# Variants of a nanobody against a glutathione S-transferase

Target, a glutathione S-transferase from Pseudomonadota: MADITLYHASPSRSSVTLWMLEELGVPYDIKLLKLSEGDQLKPDYLAINPMGKVPAIKHNDVVITESAAICTYLADAFPEKKLNVPLGDARRGPYLKWLFFGPGCFEPAVIDRAAPRKEEARRAMLGYGDFDTVMNVVAKAVEKGPWILGEQFTAADVVIGSNVRWGTIFKLVPERPEFAAYSARIAARPAAQRAEAKDNELKDK

Starting nanobody (VHH): QVQLQESGGGLVQPGGSLRLSCAASGSISSFLAMGWYRQPPGKQREWVATIWASGETKYADSVKGRFAISRDNAKNTVYLQMNDLKPEDTAVYYCNAPSWGSASWGQGTQVTVSS

A model of the two together, with the target as the first chain:
Amino acid sequence: MADITLYHASPSRSSVTLWMLEELGVPYDIKLLKLSEGDQLKPDYLAINPMGKVPAIKHNDVVITESAAICTYLADAFPEKKLNVPLGDARRGPYLKWLFFGPGCFEPAVIDRAAPRKEEARRAMLGYGDFDTVMNVVAKAVEKGPWILGEQFTAADVVIGSNVRWGTIFKLVPERPEFAAYSARIAARPAAQRAEAKDNELKDK
Amino acid sequence: QVQLQESGGGLVQPGGSLRLSCAASGSISSFLAMGWYRQPPGKQREWVATIWASGETKYADSVKGRFAISRDNAKNTVYLQMNDLKPEDTAVYYCNAPSWGSASWGQGTQVTVSS
């Protein structure tokens, strides 16, 4: 029994956490939820995550939810794996910014672009501002490569990289050379390939 | 998870037309996008067309002007109208309804363009 359990639905948003665990290379167990059967809304899972969503992890007796928070926690919990930017490092601020940018700006901007609200929300009312600005900010950040903070691959790349790769594959984001290049670099990572293979094995169970 | 079933494939002569259907077991109005992909014999799966929840459409260069993607939310169905078919359009066609963080594939429907 590993010290880490991932509460996972295959495939779903929890696939980002699965990839994070493969990048870390630490032992973990999977507790599979069937979203089609409402497992995420049953009392035993709601006791773990009252939002009724995946992912969640349990590390020893500590439960962590929110995909980006989980990635941040895991990177800091295993600093020898060098997927974090530690306290005191000048890059810690930008690193945290990207971890929050994924769920706070990128995902909402993509959702609103692909599924517009009935009434258009003003830029000033939306925390992310507008879709084009979000895309330009990320494109600029990844254009020089290889990773969003530079030479070191971090949990920020797991969060933002999953957003960009996903958006690129499914045509939910602009077709930009820098997105295509970044997505391809992510797809070439052995850990990303292992996570995808594991999702493929689990999706029918 | 919403299940998808492709239909409408078959054998057609070059220059002919087919209309593919992708029937969903539940509401498609909640998907950010729905799309068609194809896998030609001995090749990797490639993107064909996407329709966003907004109704905006996008097409691969190889099919632009010949194929039209549409949807009917009341019938929970996405369509691919394929006109002026060419032998290189021969493939198994898959529909997809990507949700954030995941994707779901149907079983596919065979389209064969042959004289």

The site is largely helical and combines aromatic and aliphatic side chains with the charged target residues Arg13, Glu107, Arg113 and Lys171. In the starting model, the binder's CDR2 lies along target Arg113 to Pro116, with binder Glu56 forming a salt bridge to Arg113. CDR3 meets target Trp166 and Phe170, while CDR1 and the framework add packing.

Residues are numbered sequentially along each chain, not by an antibody scheme, and all mutations are in the binder. Every structure and binding effect described here is computed rather than measured. Each variant is made from the best design so far and compared with it.

## 1. Trp100Phe

Trp100Phe leaves the score about level, and the starting design is kept. The CDR3 tryptophan packs against target Arg13, Phe106, Glu107, Val110, Asn163 and Trp166. The smaller phenylalanine retains only Arg13 and Glu107 and adds target Ile111. The contacts do not explain why this narrower footprint costs so little.

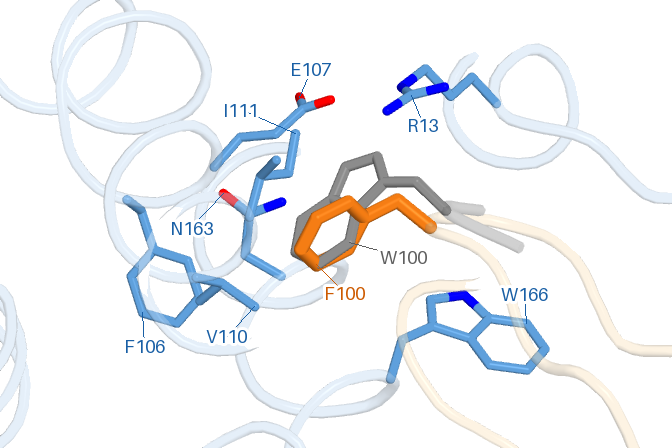
Trp100Phe near target Arg13, Phe106, Glu107 and Trp166, with the old side chain gray, the new one orange and target residues blue. Here and below, any dashes link polar atoms that lie close in one sampled model; only those that persist from model to model count as bonds in the text.

## 2. Ser54Asp + Asn96Asp

Ser54Asp + Asn96Asp is a far poorer predicted binder and is discarded. Ser54, in CDR2, normally makes a backbone hydrogen bond with target Ala114 and rests on target Pro116, while Asn96, in CDR3, lies against target Phe170. The variant has no reliable pose. Burying a carboxylate near these nonpolar groups could be costly, but the two mutations cannot be separated.

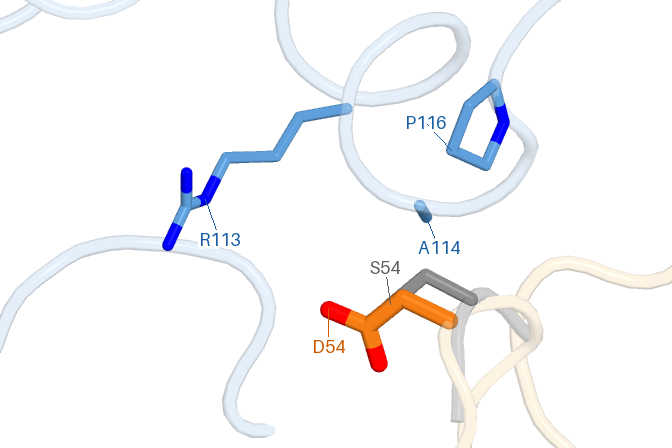
Ser54Asp with target Arg113, Ala114 and Pro116.

## 3. Lys58Gln

The predicted effect of Lys58Gln is positive, and it becomes the best design so far. The CDR2 lysine only grazes target Lys171, and the glutamine is similarly loose against target Lys171 and Arg113. Removing a positive charge near these basic residues plausibly relieves repulsion. Elsewhere, binder Pro98 gains packing on target Leu172, while binder Trp52 loses its hydrogen bond to the target Lys171 backbone.

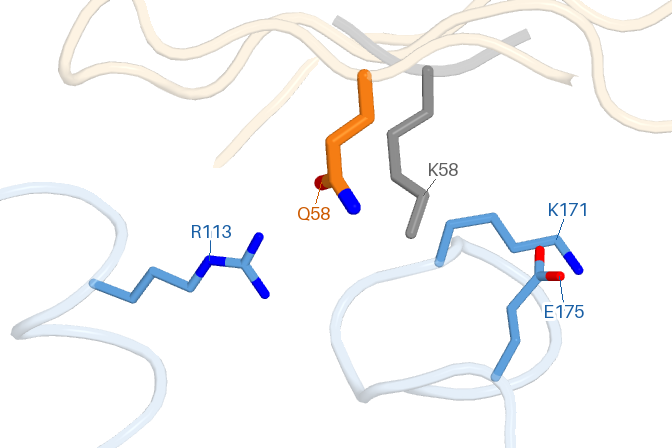
Lys58Gln with target Arg113, Lys171 and Glu175.

## 4. Asn96Asp + Gly101Asp

Asn96Asp + Gly101Asp is greatly inferior by the score and is dropped. Before mutation, Asn96 contacts target Phe170, and Gly101, also in CDR3, brushes target Ser12, Ser15 and Trp166. Afterwards, no binding pose is modelled with confidence. Both failures to find a pose share Asp96, which casts suspicion on it, although neither tests it alone.

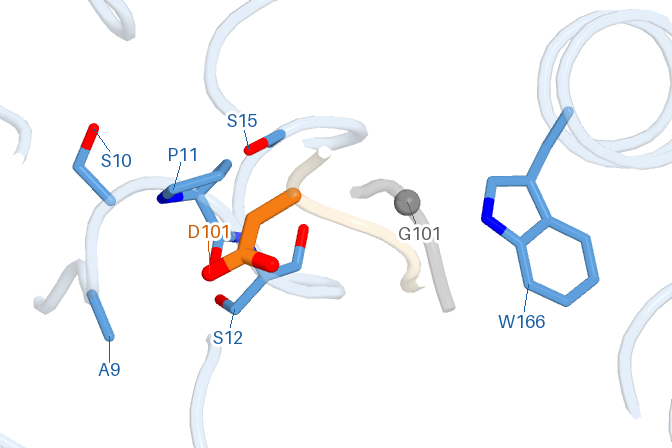
Gly101Asp, with the variant laid onto the earlier design's pose, near target Ser12, Ser15 and Trp166.

## 5. Ser99Gly

Ser99Gly has a large negative predicted effect, so serine stays. The backbone of this CDR3 residue hydrogen-bonds to target Trp166, a residue that glycine hardly reaches. Binder Trp100 also loses its backbone bond with target Arg13, although binder Gly101 gains one with target Ser12. Glycine's flexibility may let the loop leave its binding conformation.

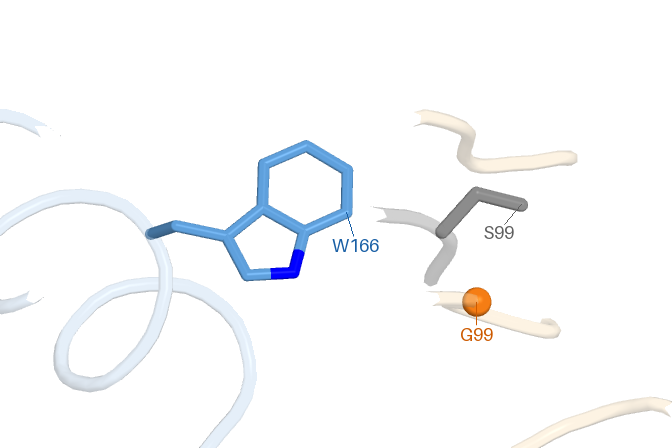
Ser99Gly beside target Trp166.

## 6. Pro98Ala

Pro98Ala gives a better predicted binder and is carried forward. The CDR3 proline packs on target Trp166, Phe170 and Leu172, whereas alanine keeps only Phe170. However, binder Trp100 gains packing on target Asn163 and Leu172, and binder Gly101 forms a backbone bond with target Ser12, while some other CDR3 hydrogen bonds disappear. Releasing proline's backbone constraint may allow the loop to settle more favorably.

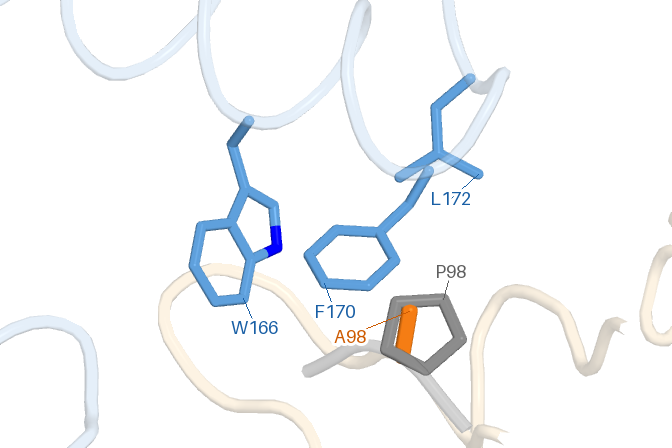
Pro98Ala with target Trp166, Phe170 and Leu172.

## 7. Gly101Arg + Ser102Ala

The predicted effect of Gly101Arg + Ser102Ala is essentially neutral, and neither mutation is retained. Arg101 keeps the backbone bond with target Ser12, packs on target Ser12, Arg13, Ser162 and Trp166, and hydrogen-bonds to Ser162. Its CDR3 neighbor at 102 is peripheral as either serine or alanine. There is evidently room for a long side chain, but the cost of burying a charge near target Arg13 may cancel the added contacts.

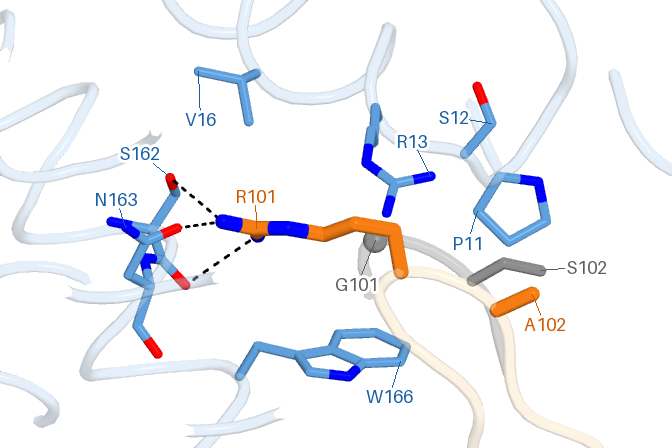
Gly101Arg + Ser102Ala near target Pro11, Ser12, Arg13, Ser162 and Trp166.

## 8. Ser54Glu

By the score, Ser54Glu is far inferior, and it is rejected. Glutamate packs on target Ala115 and Pro116 but lacks serine's backbone bond with target Ala114. Binder Trp52 also comes away from target Val110 and Leu172. No salt bridge forms with nearby target Arg113, and the larger, charged side chain appears to disturb the close fit of CDR2.

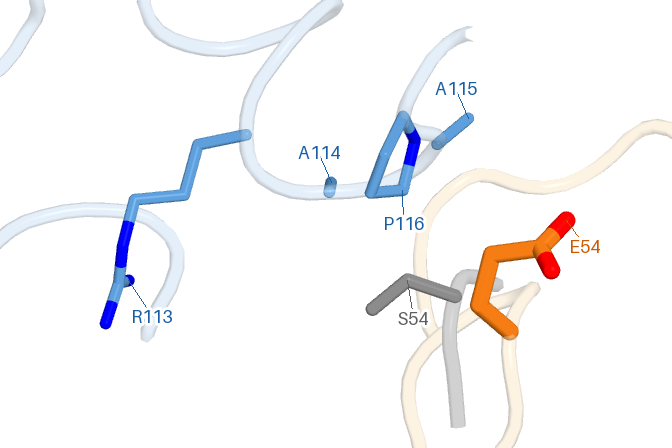
Ser54Glu beside target Arg113 to Pro116.

## 9. Asn96Arg

Asn96Arg makes a much poorer predicted binder and is not kept. Arginine still lies against target Phe170, as asparagine does, but the binder's framework residue Trp105 loses contact with that ring. Hydrogen bonds gained by CDR2 do not compensate. Together with the aspartate variants, this suggests that position 96 accommodates charge poorly, and bulk may add to the problem.

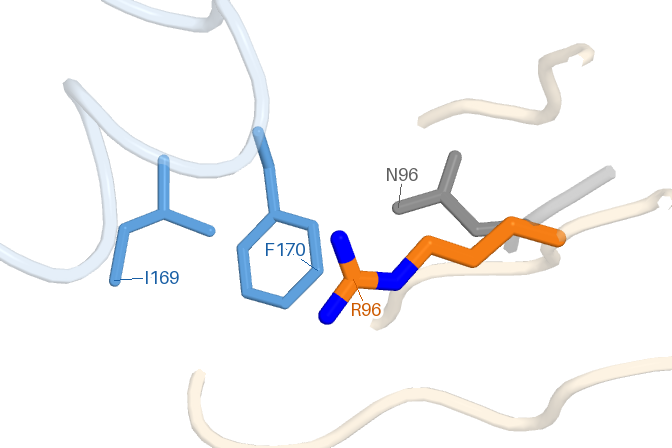
Asn96Arg with target Ile169 and Phe170.

## 10. Ala33Leu + Ala103Met

For Ala33Leu + Ala103Met the predicted effect is strongly negative, and both alanines remain. Ala33, in CDR1, sits at the edge of target Leu172, and Ala103, in CDR3, packs on target Trp166 and Phe170. The variant yields no trustworthy pose. Although hydrophobic side chains suit this surface chemically, one or both may be too large.

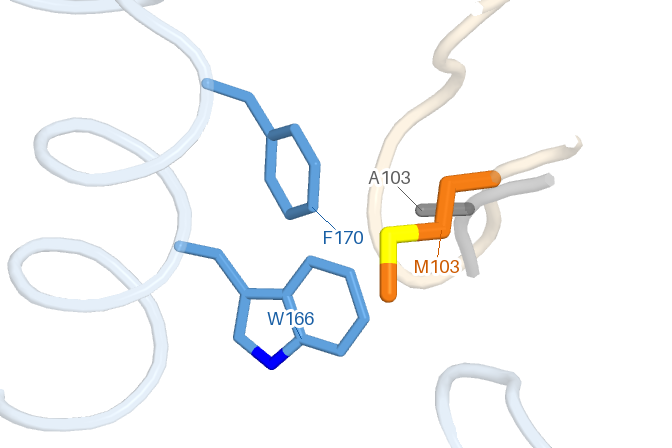
Ala103Met with target Trp166 and Phe170.

## 11. Asn96Val + Gly101Ser

Asn96Val + Gly101Ser is inferior by the score and is set aside. Valine preserves the packing on target Phe170. Serine gives up glycine's backbone bond with target Ser12 and makes only glancing contacts, including with target Arg13, Val16 and Trp166. The lost bond could matter, but so could the change from a polar to a branched residue at 96.

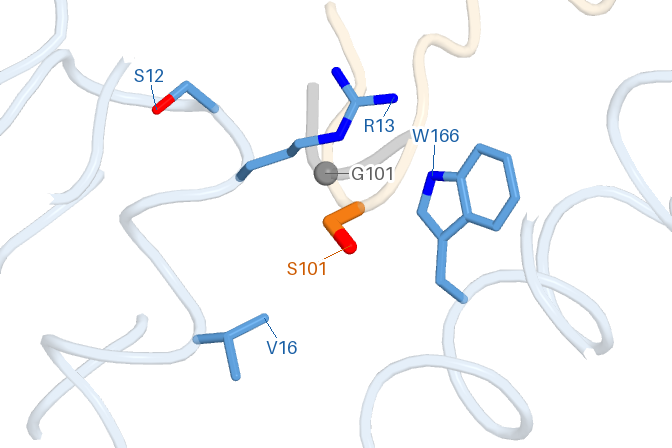
Gly101Ser with target Ser12, Arg13, Val16 and Trp166.

## 12. Ser54Arg

Ser54Arg is a poorer predicted binder, and serine is retained. Arginine preserves the backbone bond with target Ala114 and the packing on target Pro116, and adds a hydrogen bond to the target Arg113 backbone. It also brings its positive charge close to that of Arg113, a likely penalty. Since glutamate fares even worse, this position seems to prefer a small, neutral residue to either charge.

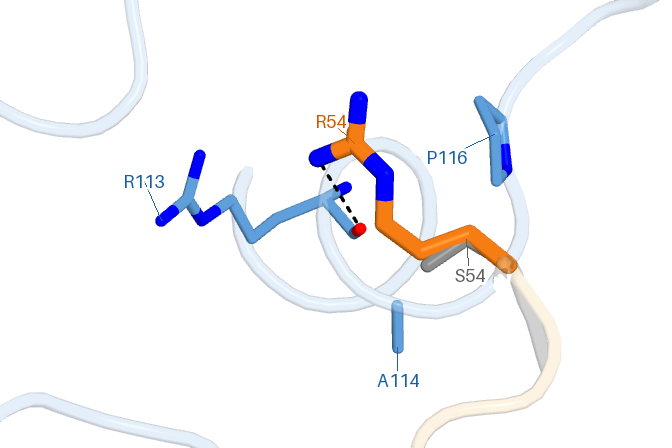
Ser54Arg with target Arg113, Ala114 and Pro116.

## 13. Gly101Met

Gly101Met is superior by the score and becomes the best design so far. Methionine keeps the backbone bond with target Ser12 and adds packing on target Arg13, Ser162 and Trp166. It occupies much the same space as arginine in variant 7, but without a charge, which may explain the gain. CDR2 also recovers hydrogen bonds to target Ala114 and Lys171, though these appear in inferior variants too.

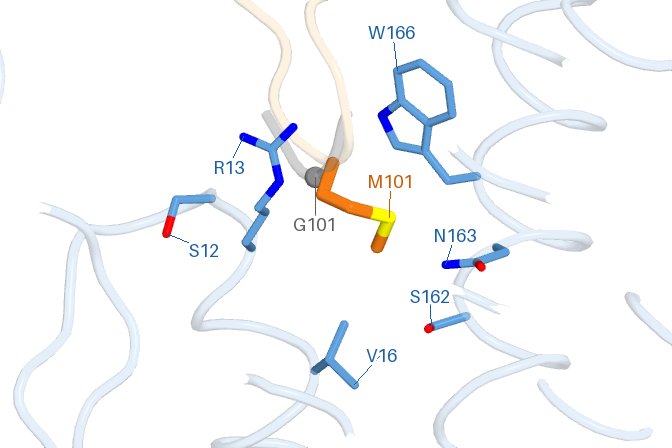
Gly101Met among target Ser12, Arg13, Ser162 and Trp166.

## 14. Ser99Asn

With Ser99Asn, predicted binding is about unchanged, and the mutation is not adopted. Asparagine maintains serine's backbone hydrogen bond to target Trp166. Binder Met101 gains contact with target Val16, while binder Ser102 loses a bond to the target Pro11 backbone. Set against the glycine result, this suggests that preserving the bond to Trp166 matters more than serine itself.

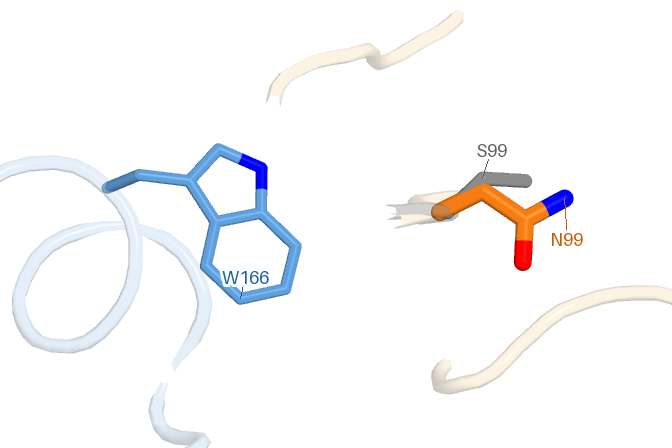
Ser99Asn beside target Trp166.

## 15. Ser30Gly + Ala98Val

Ser30Gly + Ala98Val has a positive predicted effect, and both mutations are carried forward. Position 30, in CDR1, makes no persistent target contact before or after. Valine at 98 extends alanine's packing on target Phe170 to target Trp166, recovering a contact that proline made without its backbone constraint. This is a plausible source of the gain, but an indirect contribution from Gly30 cannot be excluded.

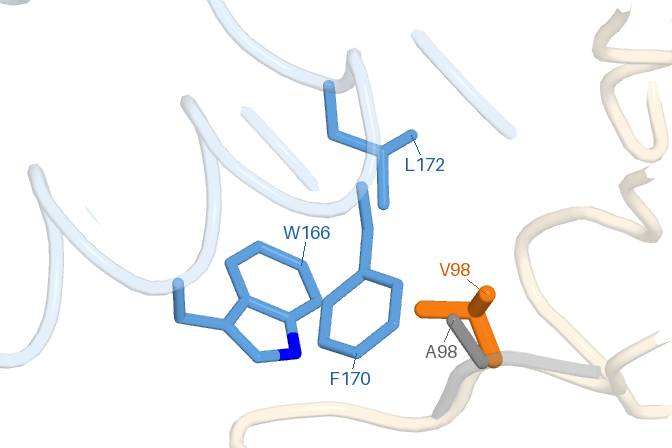
Ala98Val with target Trp166, Phe170 and Leu172.

## 16. Gln58Glu

Gln58Glu yields a poorer predicted binder, so glutamine stays. By this stage, Gln58 hydrogen-bonds to the backbone of target Lys171, whereas glutamate has no lasting target contact. A neutral amide can donate a hydrogen bond to a backbone carbonyl and a carboxylate cannot. That difference may count for more than any attraction to the lysine's charge.

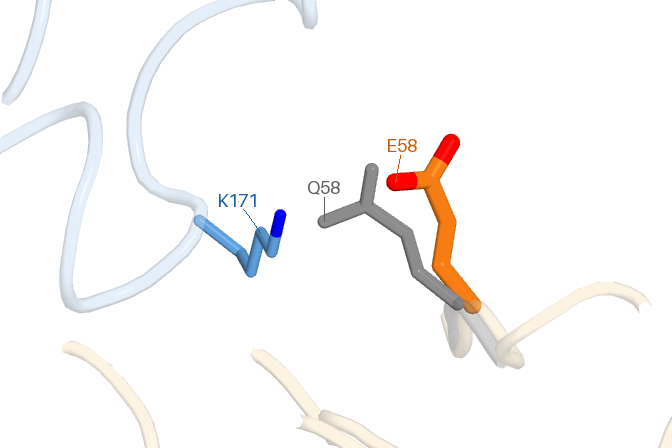
Gln58Glu beside target Lys171.

## 17. Ala33His + Ser99Thr

Ala33His + Ser99Thr is markedly inferior by the score and is discarded. Histidine packs on target Phe170 and Leu172 and hydrogen-bonds to the Phe170 backbone, while threonine loses serine's backbone bond to target Trp166. The pose shifts, and binder Tyr37 and Trp52 lose hydrogen bonds to target Ile169 and Lys171, respectively. Crowding at 33 or branching at 99 could each be responsible.

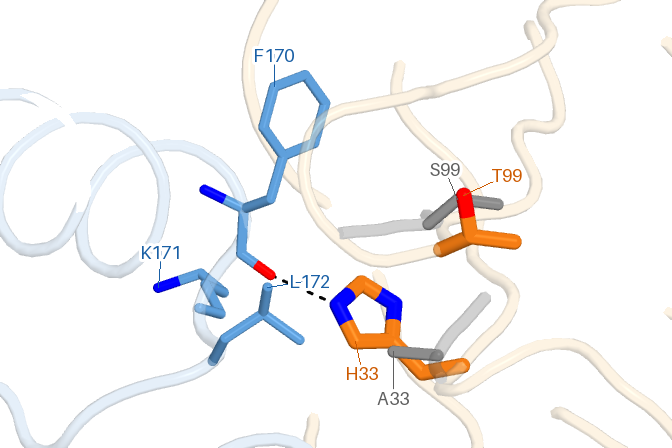
Ala33His + Ser99Thr with target Phe170, Lys171 and Leu172.

## Final design and what the predictions favor

The best design overall is variant 15, which differs from the start by Ser30Gly + Lys58Gln + Pro98Val + Gly101Met. It is a far better predicted binder than the starting nanobody, and its interface is modelled with confidence.

Final sequence: QVQLQESGGGLVQPGGSLRLSCAASGSISGFLAMGWYRQPPGKQREWVATIWASGETQYADSVKGRFAISRDNAKNTVYLQMNDLKPEDTAVYYCNAVSWMSASWGQGTQVTVSS

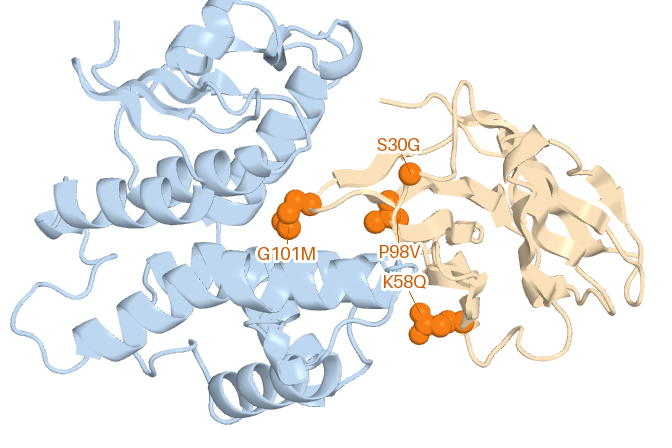
The final complex, with the target pale blue, the binder pale orange and side chains that differ from the start shown as orange spheres.

The predictions favor close, uncharged packing around target Trp166 and Phe170. In the binder's CDR3, this means asparagine at 96, a compact nonpolar residue such as valine or alanine at 98, and a long, neutral methionine at 101. Position 99 does best with serine or asparagine, which preserve its backbone bond to target Trp166. Binder Trp100 makes broad contacts and hydrogen-bonds to target Glu107, although phenylalanine scores similarly in the starting design.

In the binder's CDR2, the predictions favor a small, neutral serine at 54 against target Ala114 and Pro116, and glutamine at 58 for the target Lys171 backbone. Binder Trp52 and the salt bridge from binder Glu56 to target Arg113 also carry the modelled interface, but neither is tested by mutation.

The changes to avoid are charges at binder positions 54, 58 and 96, and glycine at 99. Larger residues at 33 and 103 also look unfavorable, though that evidence comes only from paired mutations.